Fitting a minibinder to a TetR family regulator

The surface this binder covers has two parts: a helical stretch rich in arginine near the start of the target chain, and a loop and short helix that mix nonpolar side chains with more positive charge. The target is a TetR family transcriptional regulator from Euzebya, possibly just one domain of it.

Target sequence: MPSRTAATEERRARRRAEFLDAADAAIREAGPAVTMADVAAAAGVTKPVLYRFISDKGDLAGALADRYVQRLQDILDVEPTEESDPRGMLDRTITAYLAFIESEPEIYEFLVQRAPVESPDVIEHLSRFTHRLAGKVTDVVTAELDRFGRSTAGAEAFAHGMIGMVQAAGDWWLARRSEGEQMSRDQLSRHLVRVLWTGLAGLPPADPETT

The binder has 94 residues and meets the target with its second and third helices.

Starting binder: SEEEERDELKLEVLEALKERFVEKFEEGSETLNEDELEEFQYPLVKAFEEVVEELIKETDSLDTIEKLLDIQERFYDELNEIFFEFEKRLKAKQ

This is the structural model for those sequences.
Amino acid sequence: MPSRTAATEERRARRRAEFLDAADAAIREAGPAVTMADVAAAAGVTKPVLYRFISDKGDLAGALADRYVQRLQDILDVEPTEESDPRGMLDRTITAYLAFIESEPEIYEFLVQRAPVESPDVIEHLSRFTHRLAGKVTDVVTAELDRFGRSTAGAEAFAHGMIGMVQAAGDWWLARRSEGEQMSRDQLSRHLVRVLWTGLAGLPPADPETT
Amino acid sequence: SEEEERDELKLEVLEALKERFVEKFEEGSETLNEDELEEFQYPLVKAFEEVVEELIKETDSLDTIEKLLDIQERFYDELNEIFFEFEKRLKAKQ
């Protein structure tokens, strides 16, 4: 027999999800600097009612960040084919990231700039996401370096550097979209892929001293 | 059954309590300013929710639990409506 705790928690979770949907809509309409009053208005409730389901702005920021990080993880979860295709995987991942920030700029700004100010849990969540992504990139880079007889010693550092470079270039590119003439998303993706791939190919041979 | 009759009584009692709490909030909307009315809502909502929690503890019927929670949702809706009508009256006076 389902417990009464399970029944009440299910209803509460559904109601909370509805308020998070209202918050998402408020960010899209009014921008990333959303207030609890904005969320209450978007949901058609008073602030006291809202607070029964979302305790404060930090709670809101954390819950929204969980949704947005999960969506970003899903978008960036590009699996290699049965054949090894690491350049293609890099290209698809960078393309997916750039498409996200182009189509969802208010959500992206909220996630990376606003939410961390409201809750330290968001900082930790973004850090865990970055580490997970870096781990996947490290594995791919290591396998590719091995295949070409290159040293794998720097693979982890290179993976973190790749992520940082793509983020910085994406931020620069997005900020300049309204300034008129700028390169297309596809042009930026191609430049980033070329630089990163060429950098990987230029790493030194495996150390022969361990023979 | 006796259990069904006790559960129906719980629903009747909660409905009556809701009407009392809504009436008190509406009375507040006629005498308090906006900040005072909003602040009054917090303890009222908390008190109502505590009663709902206690009634849920006293039943094993999922149907009764859903109905108790439905009454709580209507409570929220009625308070929201009173507050929004209060704000309309304030704006009409300006």
């Amino acid at each position: 027999m389902p417990s009464r705790t399970a029944a009440t928690e299910e209803r509460r979770a559904r109601r909370r999800a509805e308020f998070l949907d209202a918050a998402d809509a408020a960010i899209r309409e009014a921008g990333p600097a959303v207030t609890m009053a904005d969320v209450a208005a978007a949901a058609g409730v008073t602030k006291p009612v809202l607070y029964r389901f979302i305790s404060d702005k930090g709670d809101l920021a954390g819950a929204l960040a969980d949704r947005y990080v999960q969506r970003l993880q899903d978008i960036l979860d590009v699996e290699p084919t049965e054949e090894s295709d690491p350049r293609g995987m890099l290209d698809r991942t960078i393309t997916a990231y750039l498409a996200f920030i182009e189509s969802e700029p208010e959500i992206y700004e909220f996630l990376v700039q606003r939410a961390p100010v409201e809750s330290p849990d968001v900082i930790e969540h973004l850090s865990r996401f970055t580490h997970r992504l870096a781990g996947k990139v490290t594995d791919v880079v290591t396998a590719e370096l091995d295949r070409f007889g290159r040293s794998t010693a720097g693979a982890e550092a290179f993976a973190h550097g790749m992520i940082g470079m793509v983020q910085a270039a994406g931020d620069w590119w997005l900020a300049r979209r309204s300034e008129g003439e700028q390169m297309s998303r596809d042009q930026l993706s191609r430049h980033l892929v070329r630089v990163l791939w060429t950098g990987l190919a230029g790493l030194p041979p495996a150390d022969p001293e361990t023979t | 059954s006796e259990e069904e009759e006790r559960d129906e009584l719980k629903l009747e009692v909660l409905e009556a309590l809701k009407e009392r709490f809504v009436e008190k909030f509406e009375e507040g909307s006629e005498t308090l300013n906006e900040d005072e009315l909003e602040e009054f809502q917090y303890p009222l909502v908390k008190a109502f929710e505590e009663v709902v929690e206690e009634l849920i503890k006293e039943t094993d019927s999922l149907d009764t639990i859903e109905k108790l929670l439905d009454i709580q949702e209507r409570f929220y809706d009625e308070l929201n409506e009173i507050f929004f009508e209060f704000e309309k009256r304030l704006k009409a006076k300006q």

Every structure and binding effect here is inferred by computation, not observed in an experiment. Each candidate is compared with its parent, the best design up to that point. Mutations are always in the binder.

Problem: In the third helix, Ile65 rests against target Arg4, and Leu69 against target Thr8 and Arg11. What happens on changing isoleucine 65 to phenylalanine and leucine 69 to isoleucine?

Solution: The pair is predicted to be strongly deleterious, and the parent stays. No reliable binding pose emerges. A bulky ring and a side chain branched near the backbone may fit poorly between these helices, but their effects cannot be separated.

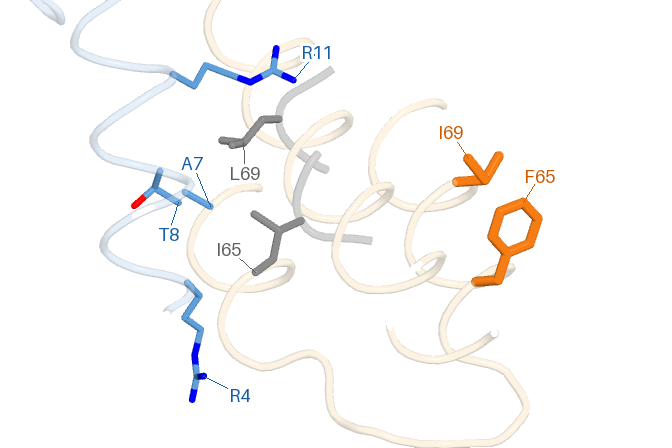
Isoleucine 65 to phenylalanine and leucine 69 to isoleucine, overlaid on the parent's pose, with old side chains gray, new ones orange, and target Arg4, Ala7, Thr8 and Arg11 blue. Here and below, any dashes link polar atoms that lie close in one sampled model; the text counts only contacts that most of the models share.

Problem: Glu49, in the second helix, lies against target Arg52 and forms a salt bridge with it. How does glutamate 49 to aspartate fare?

Solution: Predicted affinity increases, and this candidate becomes the parent. Asp49 makes the same contacts, so these alone do not explain the gain. Being one carbon shorter, it may give up less flexibility to hold the arginine.

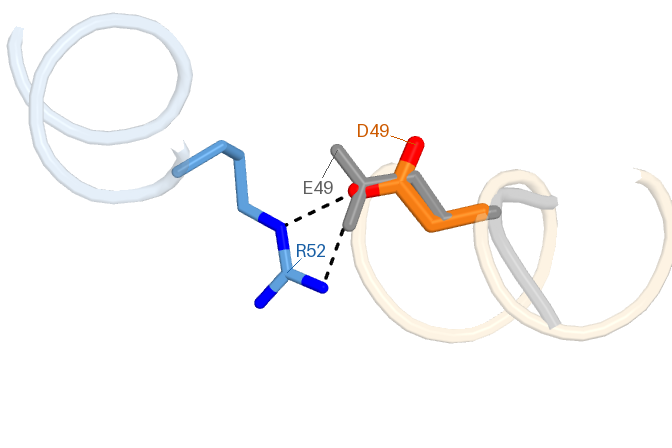
Glutamate 49 to aspartate, beside target Arg52.

Problem: In the third helix, Leu69 touches target Arg11, while Phe84 covers target Gly44, Val45 and Thr46. What comes of leucine 69 to glutamine with phenylalanine 84 to tyrosine?

Solution: The candidate underperforms in silico and is dropped. Gln69 still touches Arg11, but Tyr84 has no lasting contact. Binder Glu66 also loses its salt bridge to Arg11, and binder Ile56 its backbone hydrogen bond to target Arg4. Both mutations add polarity, which may be unwelcome at these packing positions.

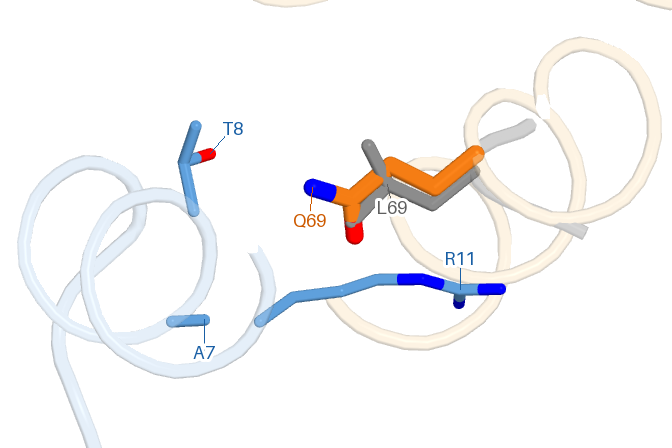
Leucine 69 to glutamine, near target Ala7, Thr8 and Arg11.

Problem: Ile56, in the second helix, meets target Arg4 through packing and a backbone hydrogen bond. Glu73, in the third, pairs with target Arg15. What about isoleucine 56 to tryptophan with glutamate 73 to valine?

Solution: The combination is predicted to be neutral, so the parent stands. Trp56 spreads across target Arg4, Thr5 and Thr8 without the hydrogen bond, while Val73 loses the salt bridge and only grazes target Arg11. Extra packing may offset the lost polar contacts.

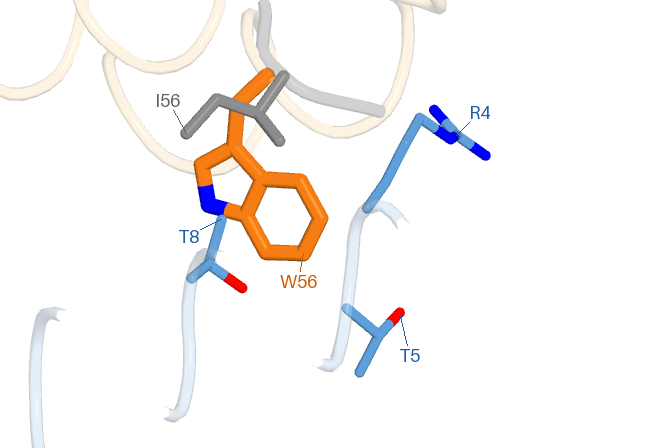
Isoleucine 56 to tryptophan, with target Arg4, Thr5 and Thr8.

Problem: Ile65 leans on target Arg4. Farther along the third helix, Asn80 touches target Val45 and hydrogen bonds to the backbone and side chain of target Thr46. What follows from isoleucine 65 to valine with asparagine 80 to aspartate?

Solution: This candidate outperforms in silico, and both mutations carry forward in the new parent. Val65 only brushes target Arg4 and Thr8. Asp80 keeps both hydrogen bonds and nestles against target Val45, Thr46 and Val49, while binder Val45 and Lys46 gain contacts with target Pro48 and Arg52, respectively. A charged acceptor may hold Thr46 more firmly, though neither mutation is tested alone.

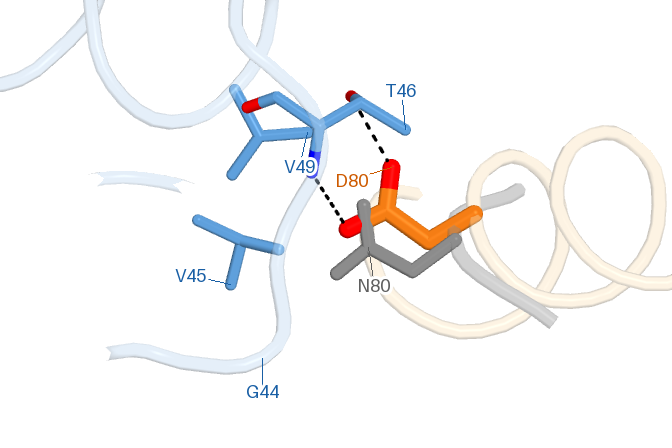
Asparagine 80 to aspartate, among target Gly44, Val45, Thr46 and Val49.

Problem: Lys57, late in the second helix, makes a backbone hydrogen bond to target Arg4. What does lysine 57 to serine do?

Solution: Predicted affinity holds level, and the parent is kept. Serine makes the same bond, as expected if the interaction needs only the main chain.

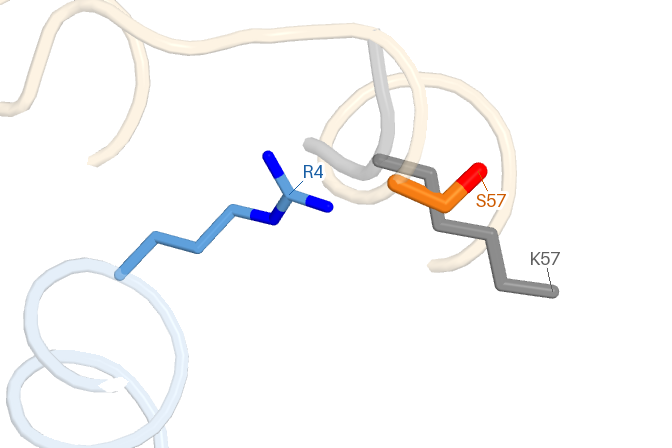
Lysine 57 to serine, beside target Arg4.

Problem: Glu50, in the second helix, has no stable contact with the target. What is the effect of glutamate 50 to lysine?

Solution: The charge reversal is predicted to be neutral and is not adopted. Lys50 makes no stable contact either, and probably sits too far from the target's arginines to matter.

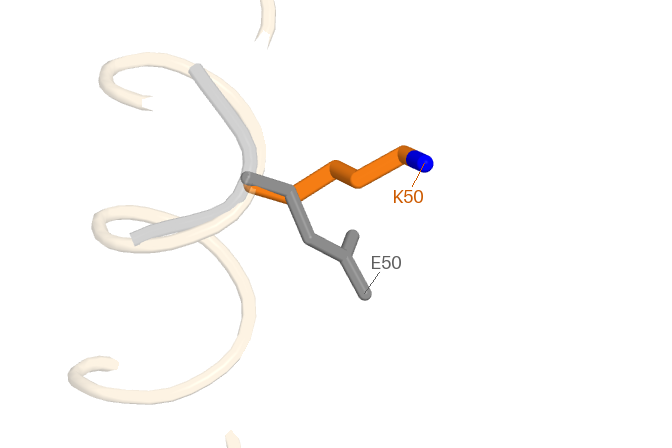
Glutamate 50 to lysine, with no target residue close enough to draw.

Problem: Glu38, in the second helix, forms a salt bridge with target Lys47 and touches target Pro48. Glu73 now only skims target Arg11 and Arg15. How does glutamate 38 to glycine with glutamate 73 to aspartate compare?

Solution: Predicted affinity decreases, and the parent remains. Asp73 forms salt bridges with both arginines, but Gly38 loses the one to Lys47 and hardly reaches Pro48. That loss, or glycine's tendency to loosen a helix, may outweigh the new pairings, though the mutations are not separated.

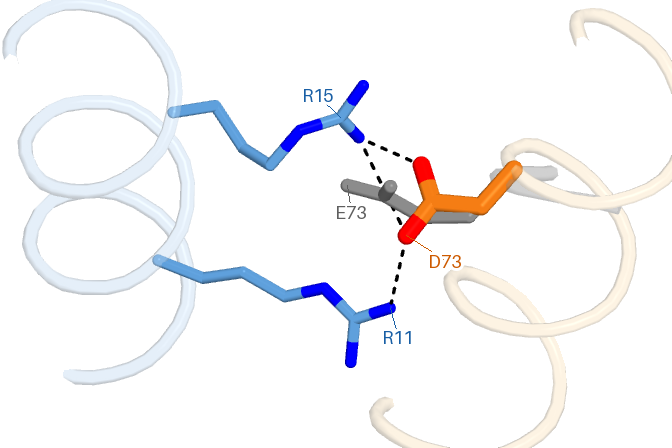
Glutamate 73 to aspartate, with target Arg11 and Arg15.

Problem: Neither Phe21 in the first helix nor Lys88 in the third keeps contact with the target. What results from phenylalanine 21 to leucine with lysine 88 to alanine?

Solution: The candidate matches the parent in silico and is set aside. Both new residues stay off the interface, which likely explains the tie.

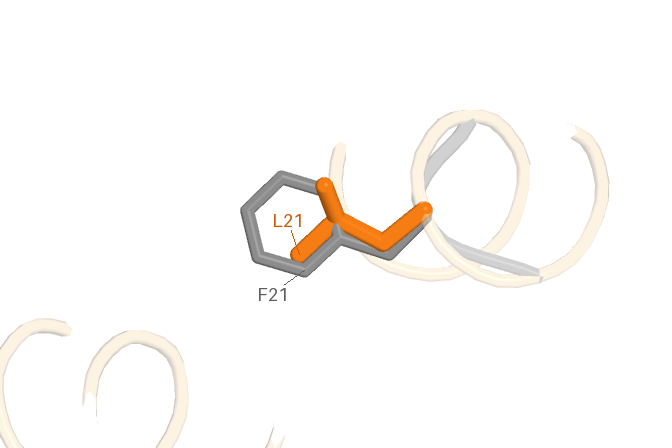
Phenylalanine 21 to leucine, with no target residue within drawing range.

Problem: Binder Lys46, in the second helix, lies alongside target Arg52. What happens with lysine 46 to glutamate?

Solution: The mutation is predicted to be neutral, leaving the parent in place. Glu46 adds a salt bridge to Arg52, but binder Asp49 stops packing against that arginine. The two acids may be sharing one partner for little net gain.

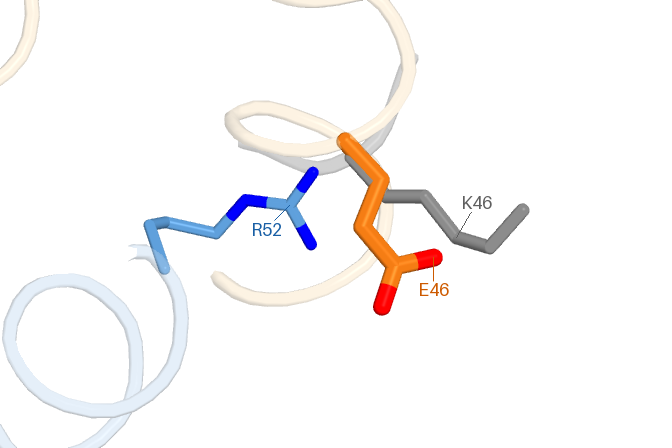
Lysine 46 to glutamate, beside target Arg52.

Problem: Gln41, in the second helix, hydrogen bonds to target Thr46 and touches both it and target Pro48. Where does glutamine 41 to glycine lead?

Solution: Predicted affinity is essentially unchanged, and the parent stays. Gly41 retains only a faint touch on Pro48, and binder Val45 loses contact with that proline. Binder Glu38 and Tyr42 now press on target Lys47, which may compensate.

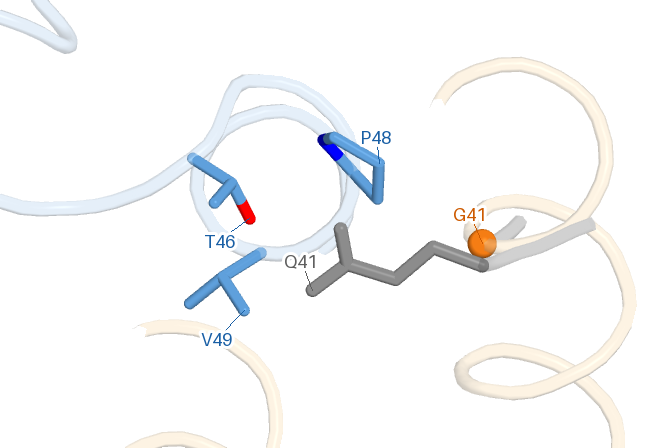
Glutamine 41 to glycine, near target Thr46, Pro48 and Val49.

Problem: Asp49 rests on target Arg52 and forms a salt bridge with it. What about aspartate 49 to asparagine?

Solution: Predicted affinity decreases sharply, so aspartate is retained. Asn49 still touches Arg52 but forms no salt bridge, and binder Val45 and Lys46 lose their contacts with target Pro48 and Arg52. Since the shape barely changes, the negative charge appears to anchor this stretch of helix.

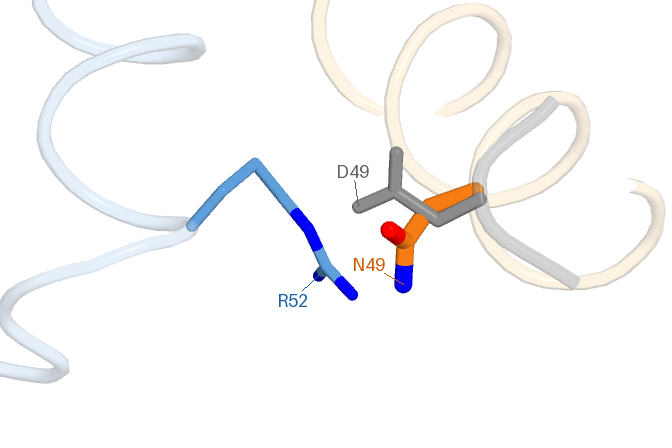
Aspartate 49 to asparagine, beside target Arg52.

Problem: Binder Lys46 touches target Arg52, and Glu66 in the third helix forms a salt bridge with target Arg11. How does lysine 46 to glutamate with glutamate 66 to asparagine perform?

Solution: In silico it ties with the parent, which is kept. Glu46 touches Arg52 without a salt bridge this time. Asn66 hydrogen bonds to Arg11, including through the backbone, which may stand in for the lost charge pairing.

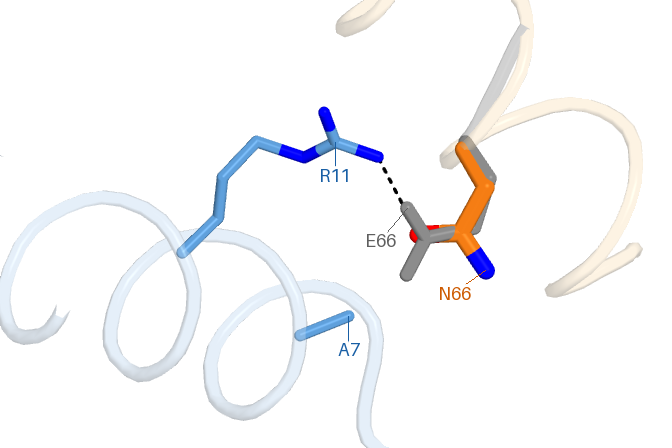
Glutamate 66 to asparagine, with target Ala7 and Arg11.

Problem: In the second helix, Tyr42 lies against target Pro48 and Tyr51, and Lys46 against target Arg52. What comes of tyrosine 42 to phenylalanine with lysine 46 to glutamate?

Solution: The pair is predicted to be neutral and is not carried forward. Phe42 keeps both contacts, and Glu46 forms a salt bridge with Arg52. Since Glu46 alone is also neutral in silico, the hydroxyl of Tyr42 seems dispensable.

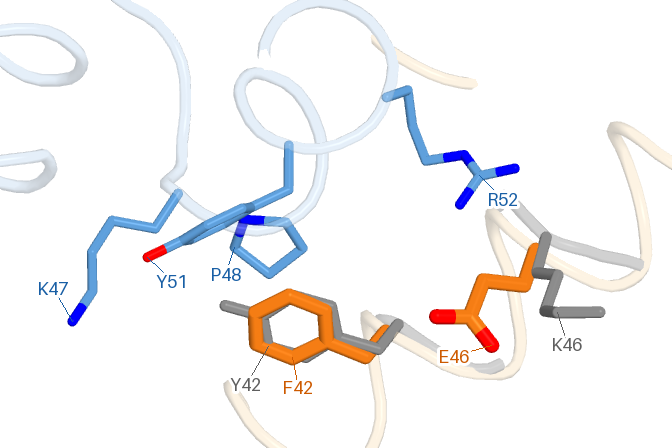
Tyrosine 42 to phenylalanine and lysine 46 to glutamate, with target Lys47, Pro48, Tyr51 and Arg52.

Problem: Val65 makes only glancing contact with target Arg4 and Thr8. What does valine 65 to threonine do?

Solution: Predicted affinity stays about the same, as does the parent. Thr65 settles against Arg4, while binder Lys57 loses its backbone bond to that arginine and binder Asp49 its packing on target Arg52. Threonine is close to valine in size, which may matter more here than polarity.

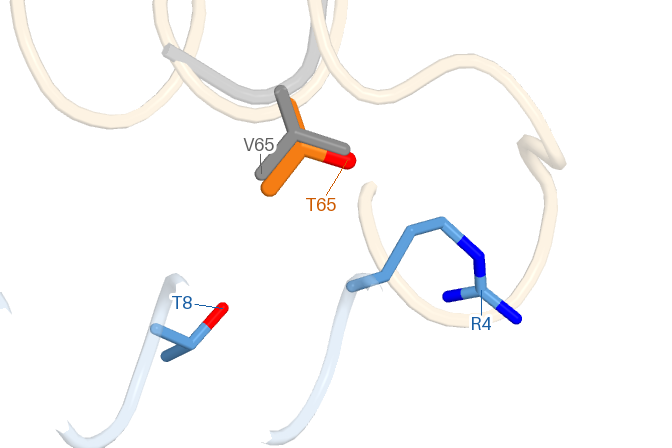
Valine 65 to threonine, near target Arg4 and Thr8.

Problem: Binder Lys57 bonds to target Arg4 through the backbone, and binder Glu66 pairs with target Arg11. How does lysine 57 to serine with glutamate 66 to asparagine fare?

Solution: These mutations are predicted to be neutral, and the parent holds. Ser57 preserves the backbone bond and Asn66 again hydrogen bonds to Arg11, suggesting that neither original charge is essential.

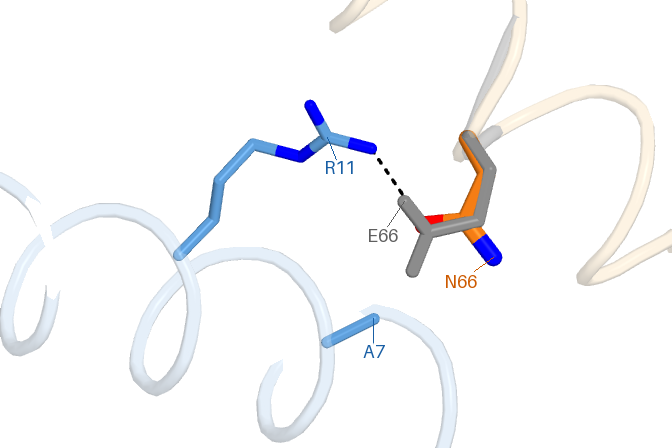
Glutamate 66 to asparagine, beside target Ala7 and Arg11.

The best design overall carries glutamate 49 to aspartate, isoleucine 65 to valine and asparagine 80 to aspartate. It outperforms the starting binder in silico, with a confidently modelled interface.

Final binder: SEEEERDELKLEVLEALKERFVEKFEEGSETLNEDELEEFQYPLVKAFDEVVEELIKETDSLDTVEKLLDIQERFYDELDEIFFEFEKRLKAKQ

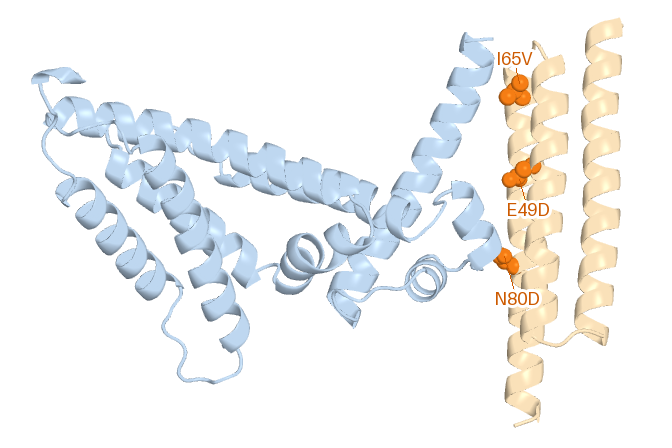
The whole final complex, with the target pale blue, the binder pale orange, and side chains that differ from the start as orange spheres.

Above all, the predictions favor a negative charge at binder position 49, facing target Arg52, with aspartate ahead of glutamate and far ahead of asparagine. They also favor Asp80 bonded to target Thr46, together with a small residue at 65. Binder Asp60 and Asp70 pair with target Arg4 and Arg11, and binder Tyr76 and Phe83 cover the target's loop and short helix, though none of these four is varied. An aromatic ring suits position 42, while 41, 46, 57 and 66 tolerate the changes tried.

The predictions argue against removing the charge at 49. Less certainly, because the evidence comes from paired mutations, they favor keeping Glu38, Leu69 and Phe84 and avoiding bulk at 65. Extra salt bridges alone do not ensure higher predicted affinity, even on this positively charged surface.